The target was a bacterial STAS/SEC14 domain-containing protein.

Target sequence: MLTTITNLPDNIVGVSATGKVTAQDYERVLIPLIEEKLKRHKKLSCLYQLGPDFEGFEPAALWNDASIGMRHPFSWTRIACVTDVDWIFNTTKAFGFLSAGHMRVFRNAELEAATKWIIEAD

Starting nanobody, numbered sequentially along the chain: QLQLVESGGGLVQAGGSLRLSCTASGFQLIMGWFRQGPGKEREFVASIVSFFDATYYADSVKGRFTISRDNAKNTLYLQMNSLKSEDTAVYYCATPNYYPPNIRNISNYDYWGKGTRVTVSS

This is the structural model for those sequences.
């Protein structure tokens, strides 16, 4: 399940994952949120939290996630991934290095720091 | 329909080496090797997250076994060195239907090959 994180600047897409994240979560929550904000903003930042109750991704959800990147390759200022899942953290950290200053990975204990970093992109 | 086909099993002397292969009929982000020894429960051996070469090993095989993947061929490998009699098992290739937080946990893997037998003679 994906839910919207509230109290963020309008140019920031904030979502929190609990339980299993499905293709439907992308189709009904994340994609519409991104597309609506892109009507008002040329670039967005993203705060994507995989909370302590996160249980996994449906493979089709990751396909929908990749399709967002292909459709909007230049629409992103900063992307913060917040997770305690080791295989996700280590994978995204390798990409964060290659994407220097574009994507960063944080632990859930660092959620405040991740939020400050995303807001500073303005 | 996802198909997983293991190969490369056989009889080998203790201290010897063997390379197992698993061909998947389609791309899988997370793949793992599991094994079941005589009279034992099936156990985790190694897993890999494709494209990032993030690898994970059971303590009993760390430093002796190497998991790798050829993404162009959709083929997973397990290089087994310094083989011991306790490595005697049927080795299974597996993938989760849902990409879980814990990729070492056997209960998170849904698709299984038929297995390939490895016998290590003393």
């Amino acid at each position: 399940m994906l839910t919207t994180i509230t109290n963020l600047p309008d140019n920031i897409v904030g979502v929190s994952a609990t339980g299993k994240v499905t293709a439907q979560d992308y189709e009904r929550v994340l994609i519409p949120l991104i597309e609506e904000k892109l009507k008002r903003h040329k670039k967005l930042s993203c705060l994507y939290q995989l909370g302590p109750d996160f249980e996994g991704f449906e493979p089709a959800a990751l396909w929908n996630d990749a399709s967002i990147g292909m459709r909007h390759p230049f629409s992103w200022t900063r992307i913060a991934c917040v997770t305690d899942v080791d295989w996700i953290f280590n994978t995204t950290k390798a990409f964060g290095f290659l994407s220097a200053g574009h994507m960063r990975v944080f632990r859930n204990a660092e959620l405040e720091a991740a939020t400050k970093w995303i807001i500073e992109a303005d | 329909q996802l198909q997983l086909v293991e190969s490369g099993g056989g009889l080998v002397q203790a201290g010897g080496s063997l390379r197992l292969s698993c061909t998947a009929s389609g791309f899988q982000l997370i793949m793992g090797w599991f094994r079941q020894g005589p009279g034992k429960e099936r156990e985790f051996v190694a897993s890999i997250v494709s494209f990032f070469d993030a690898t994970y090993y059971a303590d009993s095989v760390k430093g002796r076994f190497t998991i790798s993947r050829d993404n162009a061929k959709n083929t997973l490998y397990l290089q087994m060195n310094s083989l011991k009699s306790e490595d005697t098992a049927v080795y299974y290739c597996a993938t989760p239907n849902y990409y879980p937080p814990n990729i070492r946990n056997i209960s998170n893997y849904d698709y299984w090959g038929k297995g390939t037998r490895v016998t290590v003679s003393s």

All structures and outcomes were computed predictions, not laboratory measurements.

## Mutant 1

The binder's CDR3 loop received aspartate in place of Tyr98 and phenylalanine in place of Tyr99. The starting nanobody, which served as the working design, had no reliable placement on the target, so its contacts were unknown. The pair was predicted to be deleterious. The mutant's placement was also uncertain, leaving the effects of the added charge and lost hydroxyl unresolved.

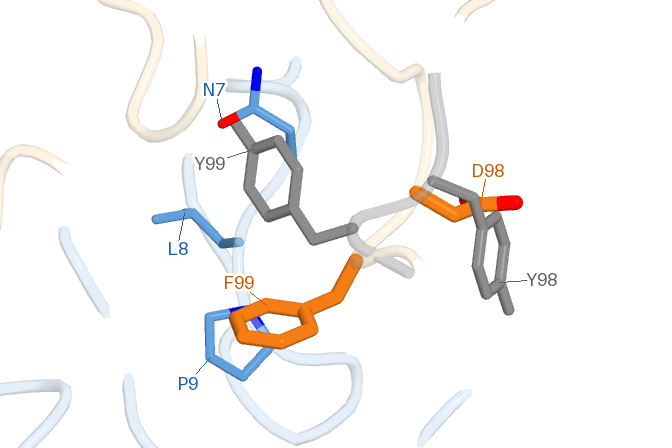
Asp98 and Phe99 (orange) and the old tyrosines (gray) near target Asn7, Leu8 and Pro9 (blue), with the old binder overlaid on the new pose. Only one of the repeated predictions is pictured each time, with dashes for its possible hydrogen bonds; the description keeps to bonds found in a majority of the models.

## Mutant 2

Proline in place of Tyr98 and leucine in place of Tyr99 removed two aromatic rings from CDR3 and constrained its backbone. The modelled interface deteriorated, with no dependable contacts to explain why.

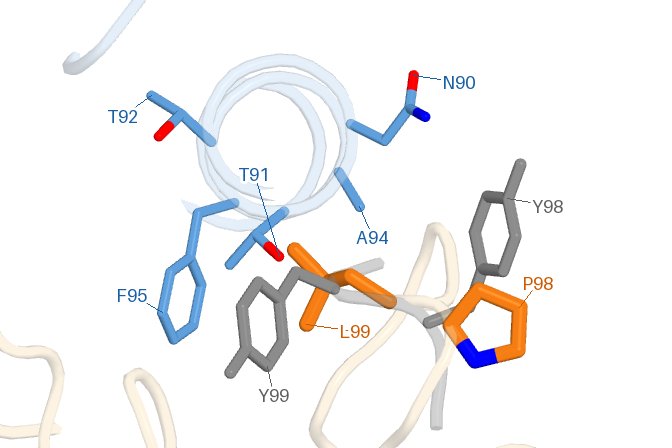
Pro98 and Leu99 near target Asn90, Thr91 and Phe95, with the old binder overlaid on the new pose.

## Mutant 3

At the edge of CDR2, phenylalanine in place of Tyr56 kept the ring and removed its hydroxyl. This was predicted to be deleterious. A lost hydrogen bond was conceivable, but neither complex was clear enough to show one.

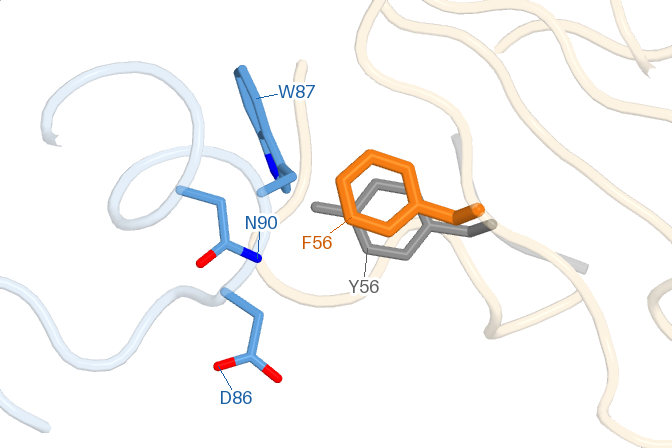
Phenylalanine in place of Tyr56, with target Asp86, Trp87 and Asn90.

## Mutant 4

Leucine in place of Tyr56 was combined with asparagine in place of Tyr99, exchanging two binder rings for smaller side chains. The result was a poorer modelled interface. The binding mode remained unsettled, and neither mutation could be singled out.

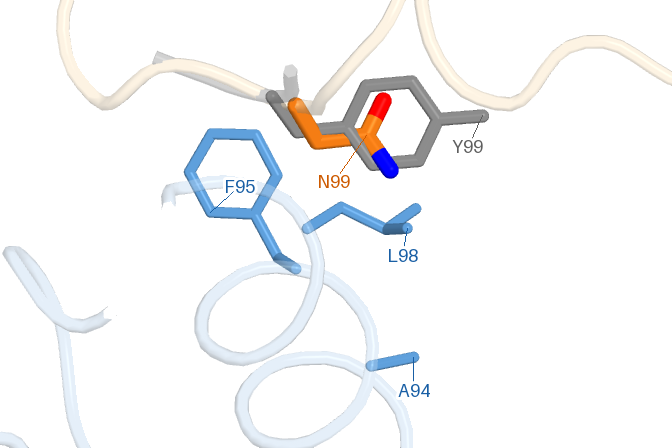
Asn99 near target Ala94, Phe95 and Leu98, with the old binder overlaid on the new pose.

## Mutant 5

Isoleucine in place of Tyr98 and tyrosine in place of Pro101 effectively moved an aromatic ring further along CDR3. Together they were predicted to be deleterious, and the structure was too uncertain to supply a reason.

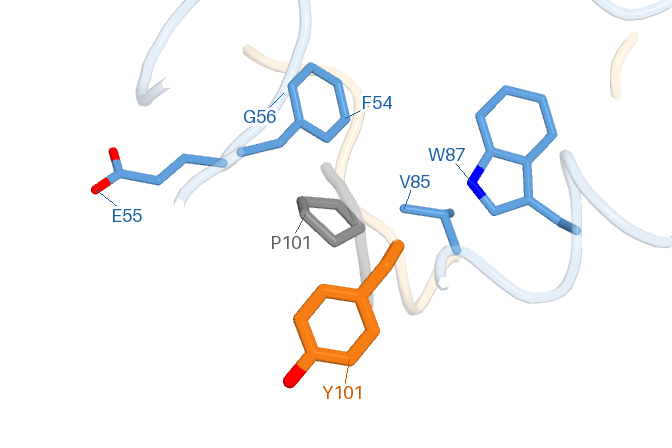
Tyrosine in place of Pro101, with target Phe54, Glu55, Val85 and Trp87.

## Mutant 6

Serine in place of Pro101 put a small polar residue into CDR3. The modelled interface deteriorated. No contacts could be trusted, though losing proline's backbone constraint may have loosened the loop.

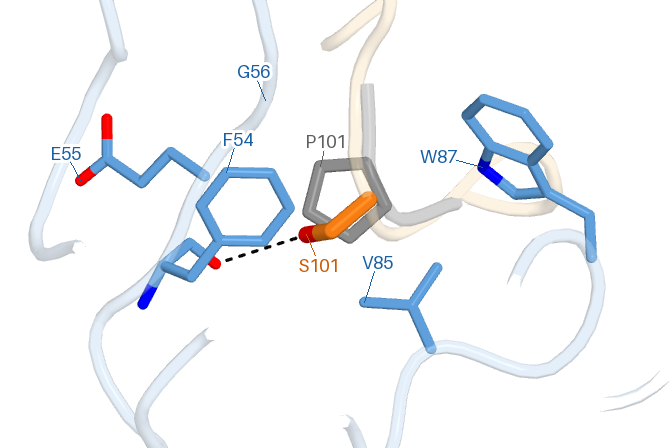
Serine in place of Pro101, with target Phe54, Glu55, Val85 and Trp87.

## Mutant 7

In CDR2, methionine in place of Phe52 traded a rigid ring for a flexible hydrophobic chain. The exchange was predicted to be deleterious. Without a credible docking position, the cause stayed unknown.

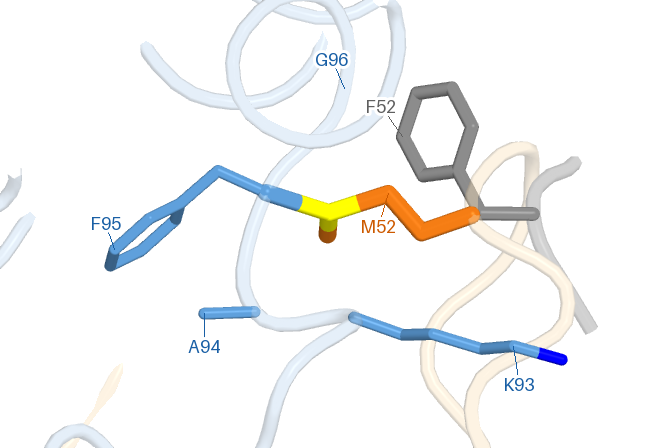
Met52 near target Lys93, Ala94 and Phe95, with the old binder overlaid on the new pose.

## Mutant 8

Valine in place of Ala54 added two methyl groups at a CDR2 position with no established contacts. The modelled interface improved greatly, and this mutant became the working design. The nanobody now had a credible placement, with its Val54 resting against Asn90 and Thr91 on a target helix. The branched side chain probably filled space that alanine could not, helping to settle the binder's orientation.

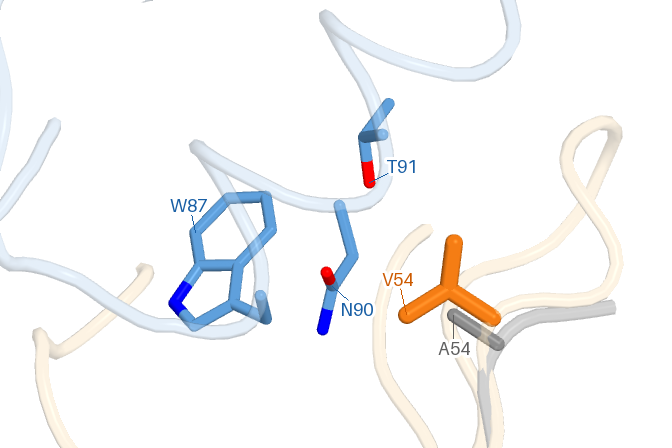
Valine in place of Ala54, with target Trp87, Asn90 and Thr91.

## Mutant 9

Phenylalanine in place of Tyr99 was tested on the Val54 background. The binder's tyrosine had lain against target Phe57, Pro59, Leu62 and Trp87, sharing a backbone-to-backbone hydrogen bond with Phe57. The mutation was predicted to be strongly deleterious, and the nanobody lost its defined placement. The hydroxyl apparently mattered, although the contacts did not explain why: the backbone bond did not involve it.

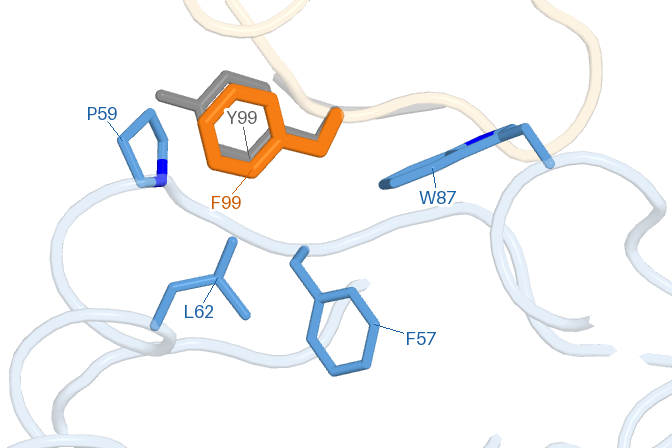
Phenylalanine in place of Tyr99, with target Phe57, Pro59, Leu62 and Trp87.

## Mutant 10

This mutant carried glutamate in place of Tyr98 and histidine in place of Pro101. The tyrosine had touched target Lys20, Phe57 and Glu58, and the proline target Phe54, Glu55 and Val85. The modelled interface deteriorated sharply, leaving no reliable contacts. Glutamate may have been repelled by target Glu58, or histidine may have fitted poorly, but the two effects were not separated.

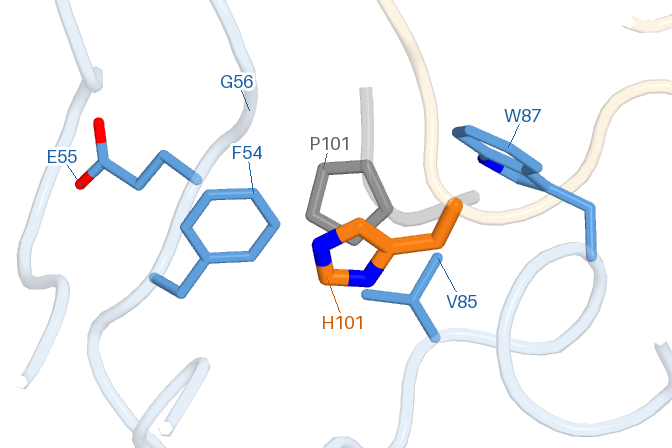
Histidine in place of Pro101, with target Phe54, Glu55, Val85 and Trp87.

## Mutant 11

Phenylalanine in place of Pro101 offered a larger hydrophobic ring where proline had met target loop residues Phe54, Glu55 and Val85. The predicted effect was strongly deleterious. The complex became ill-defined, suggesting that extra nonpolar surface could not replace proline's compact shape and restricted backbone.

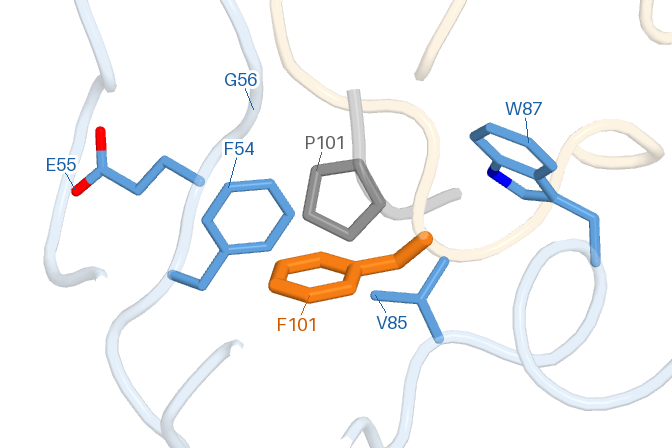
Phenylalanine in place of Pro101, with target Phe54, Glu55, Val85 and Trp87.

## Mutant 12

Lysine in place of Asn97 altered a CDR3 residue that only grazed target Pro59. It was predicted to be beneficial and joined Val54 in the working design. Lys97 likewise only brushed Pro59, so direct contacts did not account for the gain. Its positive charge may have complemented this stretch of the target, which includes Glu55 and Glu58, but no salt bridge was seen.

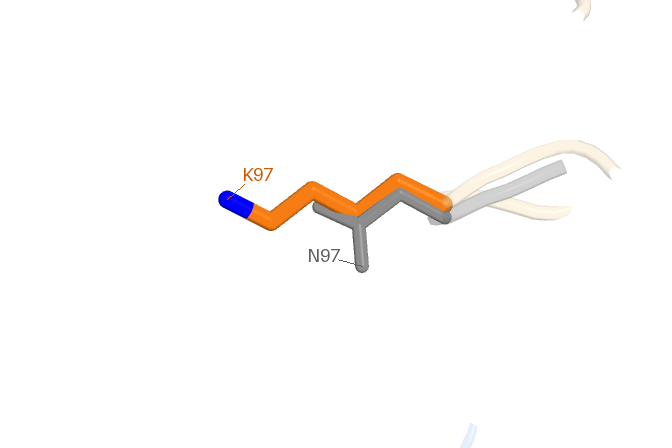
Lysine in place of Asn97, with no target residue close enough to draw.

## Mutant 13

Leucine in place of Pro101 tested an aliphatic side chain where the binder touched target Phe54, Glu55 and Val85. A large deterioration of the modelled interface followed, and the nanobody could no longer be placed reliably. Since serine and phenylalanine had also fared poorly as single mutations, proline's backbone geometry seemed a likelier requirement than size or polarity alone.

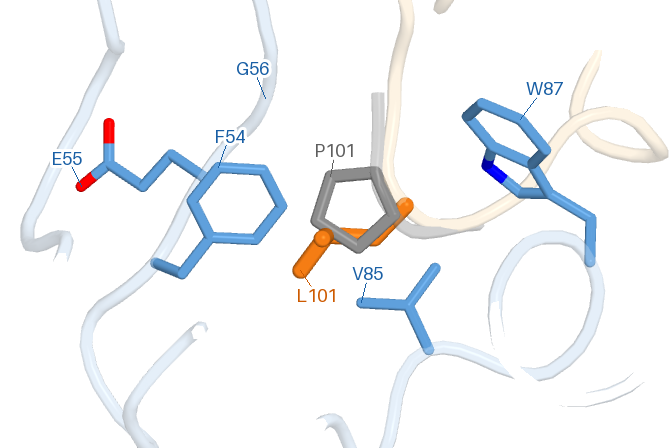
Leucine in place of Pro101, with target Phe54, Glu55, Val85 and Trp87.

## Mutant 14

CDR2 received isoleucine in place of Phe51 and alanine in place of Phe52. Phe51 had made no consistent target contact, whereas Phe52 had leaned on target Ala94, Phe95 and Leu98. The modelled interface improved, and both mutations entered the working design.

Ile51 now sat against target Thr91 and Phe95, while Ala52 scarcely reached Thr91. Binder Val54 also recovered the contact with Thr91 seen in mutant 8. Smaller side chains may have let the loop settle better against the helix, although neither mutation could be credited alone.

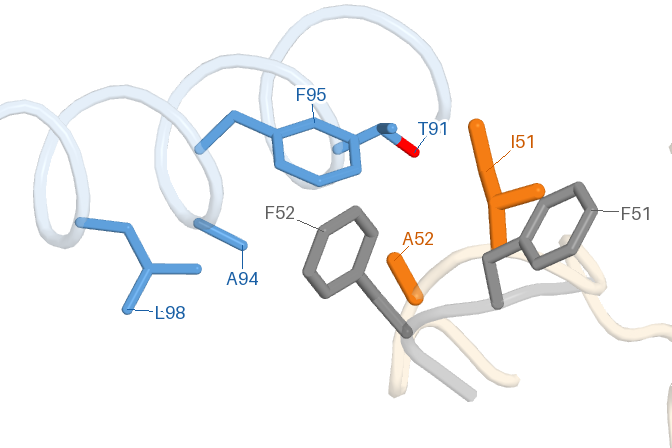
Isoleucine in place of Phe51 and alanine in place of Phe52, with target Thr91, Ala94, Phe95 and Leu98.

## Mutant 15

Glycine in place of Tyr98 removed a binder side chain that had rested on target Lys20 and Glu58. The mutation was predicted to be deleterious. Gly98 made only glancing contact with target Phe57 and Pro59, and binder Pro101 lost its packing against target Phe54. Removing the ring and freeing the backbone probably disturbed neighbouring parts of CDR3.

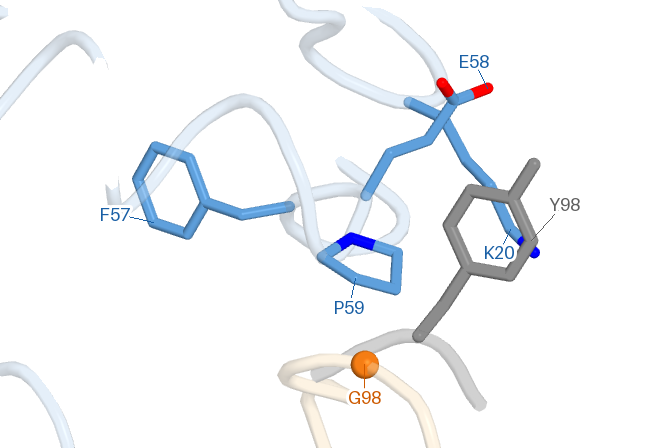
Glycine in place of Tyr98, with target Lys20, Phe57, Glu58 and Pro59.

## What the predictions favored

Mutant 14 was the best design overall, carrying Ile51, Ala52, Val54 and Lys97. Its modelled interface was greatly improved over the start, though predicted with only moderate confidence.

Final sequence: QLQLVESGGGLVQAGGSLRLSCTASGFQLIMGWFRQGPGKEREFVASIVSIADVTYYADSVKGRFTISRDNAKNTLYLQMNSLKSEDTAVYYCATPKYYPPNIRNISNYDYWGKGTRVTVSS

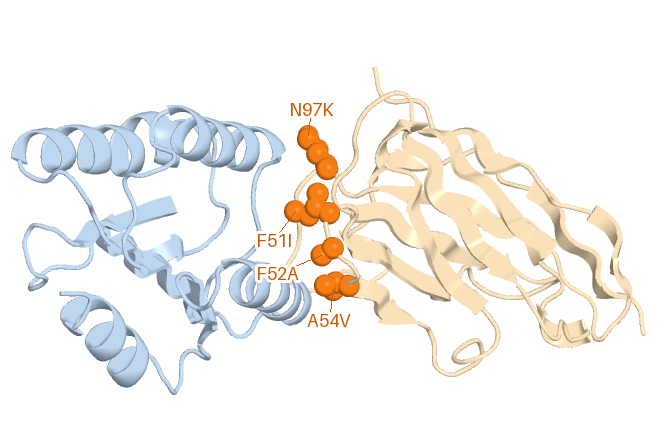
The final complex, with the target pale blue, the binder pale orange and side chains that differ from the start as orange spheres.

The predictions favored a binder that surrounded target Trp87 with nonpolar and aromatic side chains, here Leu29, Ile30, Val49, Val54, Tyr56, Tyr99 and Ile103. The backbone of binder Pro100 also hydrogen-bonded to that tryptophan. Binder Tyr56 formed hydrogen bonds to target Asn90 and the backbone of Asp86 and Trp87, which may explain why phenylalanine was a poorer choice.

Against the target helix bearing Asn90, Thr91 and Phe95, the preference was for compact, branched hydrophobic residues: valine at binder position 54, and isoleucine at 51 paired with alanine at 52. Against the target loops, the predictions favored Tyr98, Tyr99 and Pro101 in CDR3, with lysine over asparagine at peripheral position 97. They argued against removing the hydroxyl of Tyr56 or Tyr99, stripping the side chain from Tyr98, or replacing Pro101.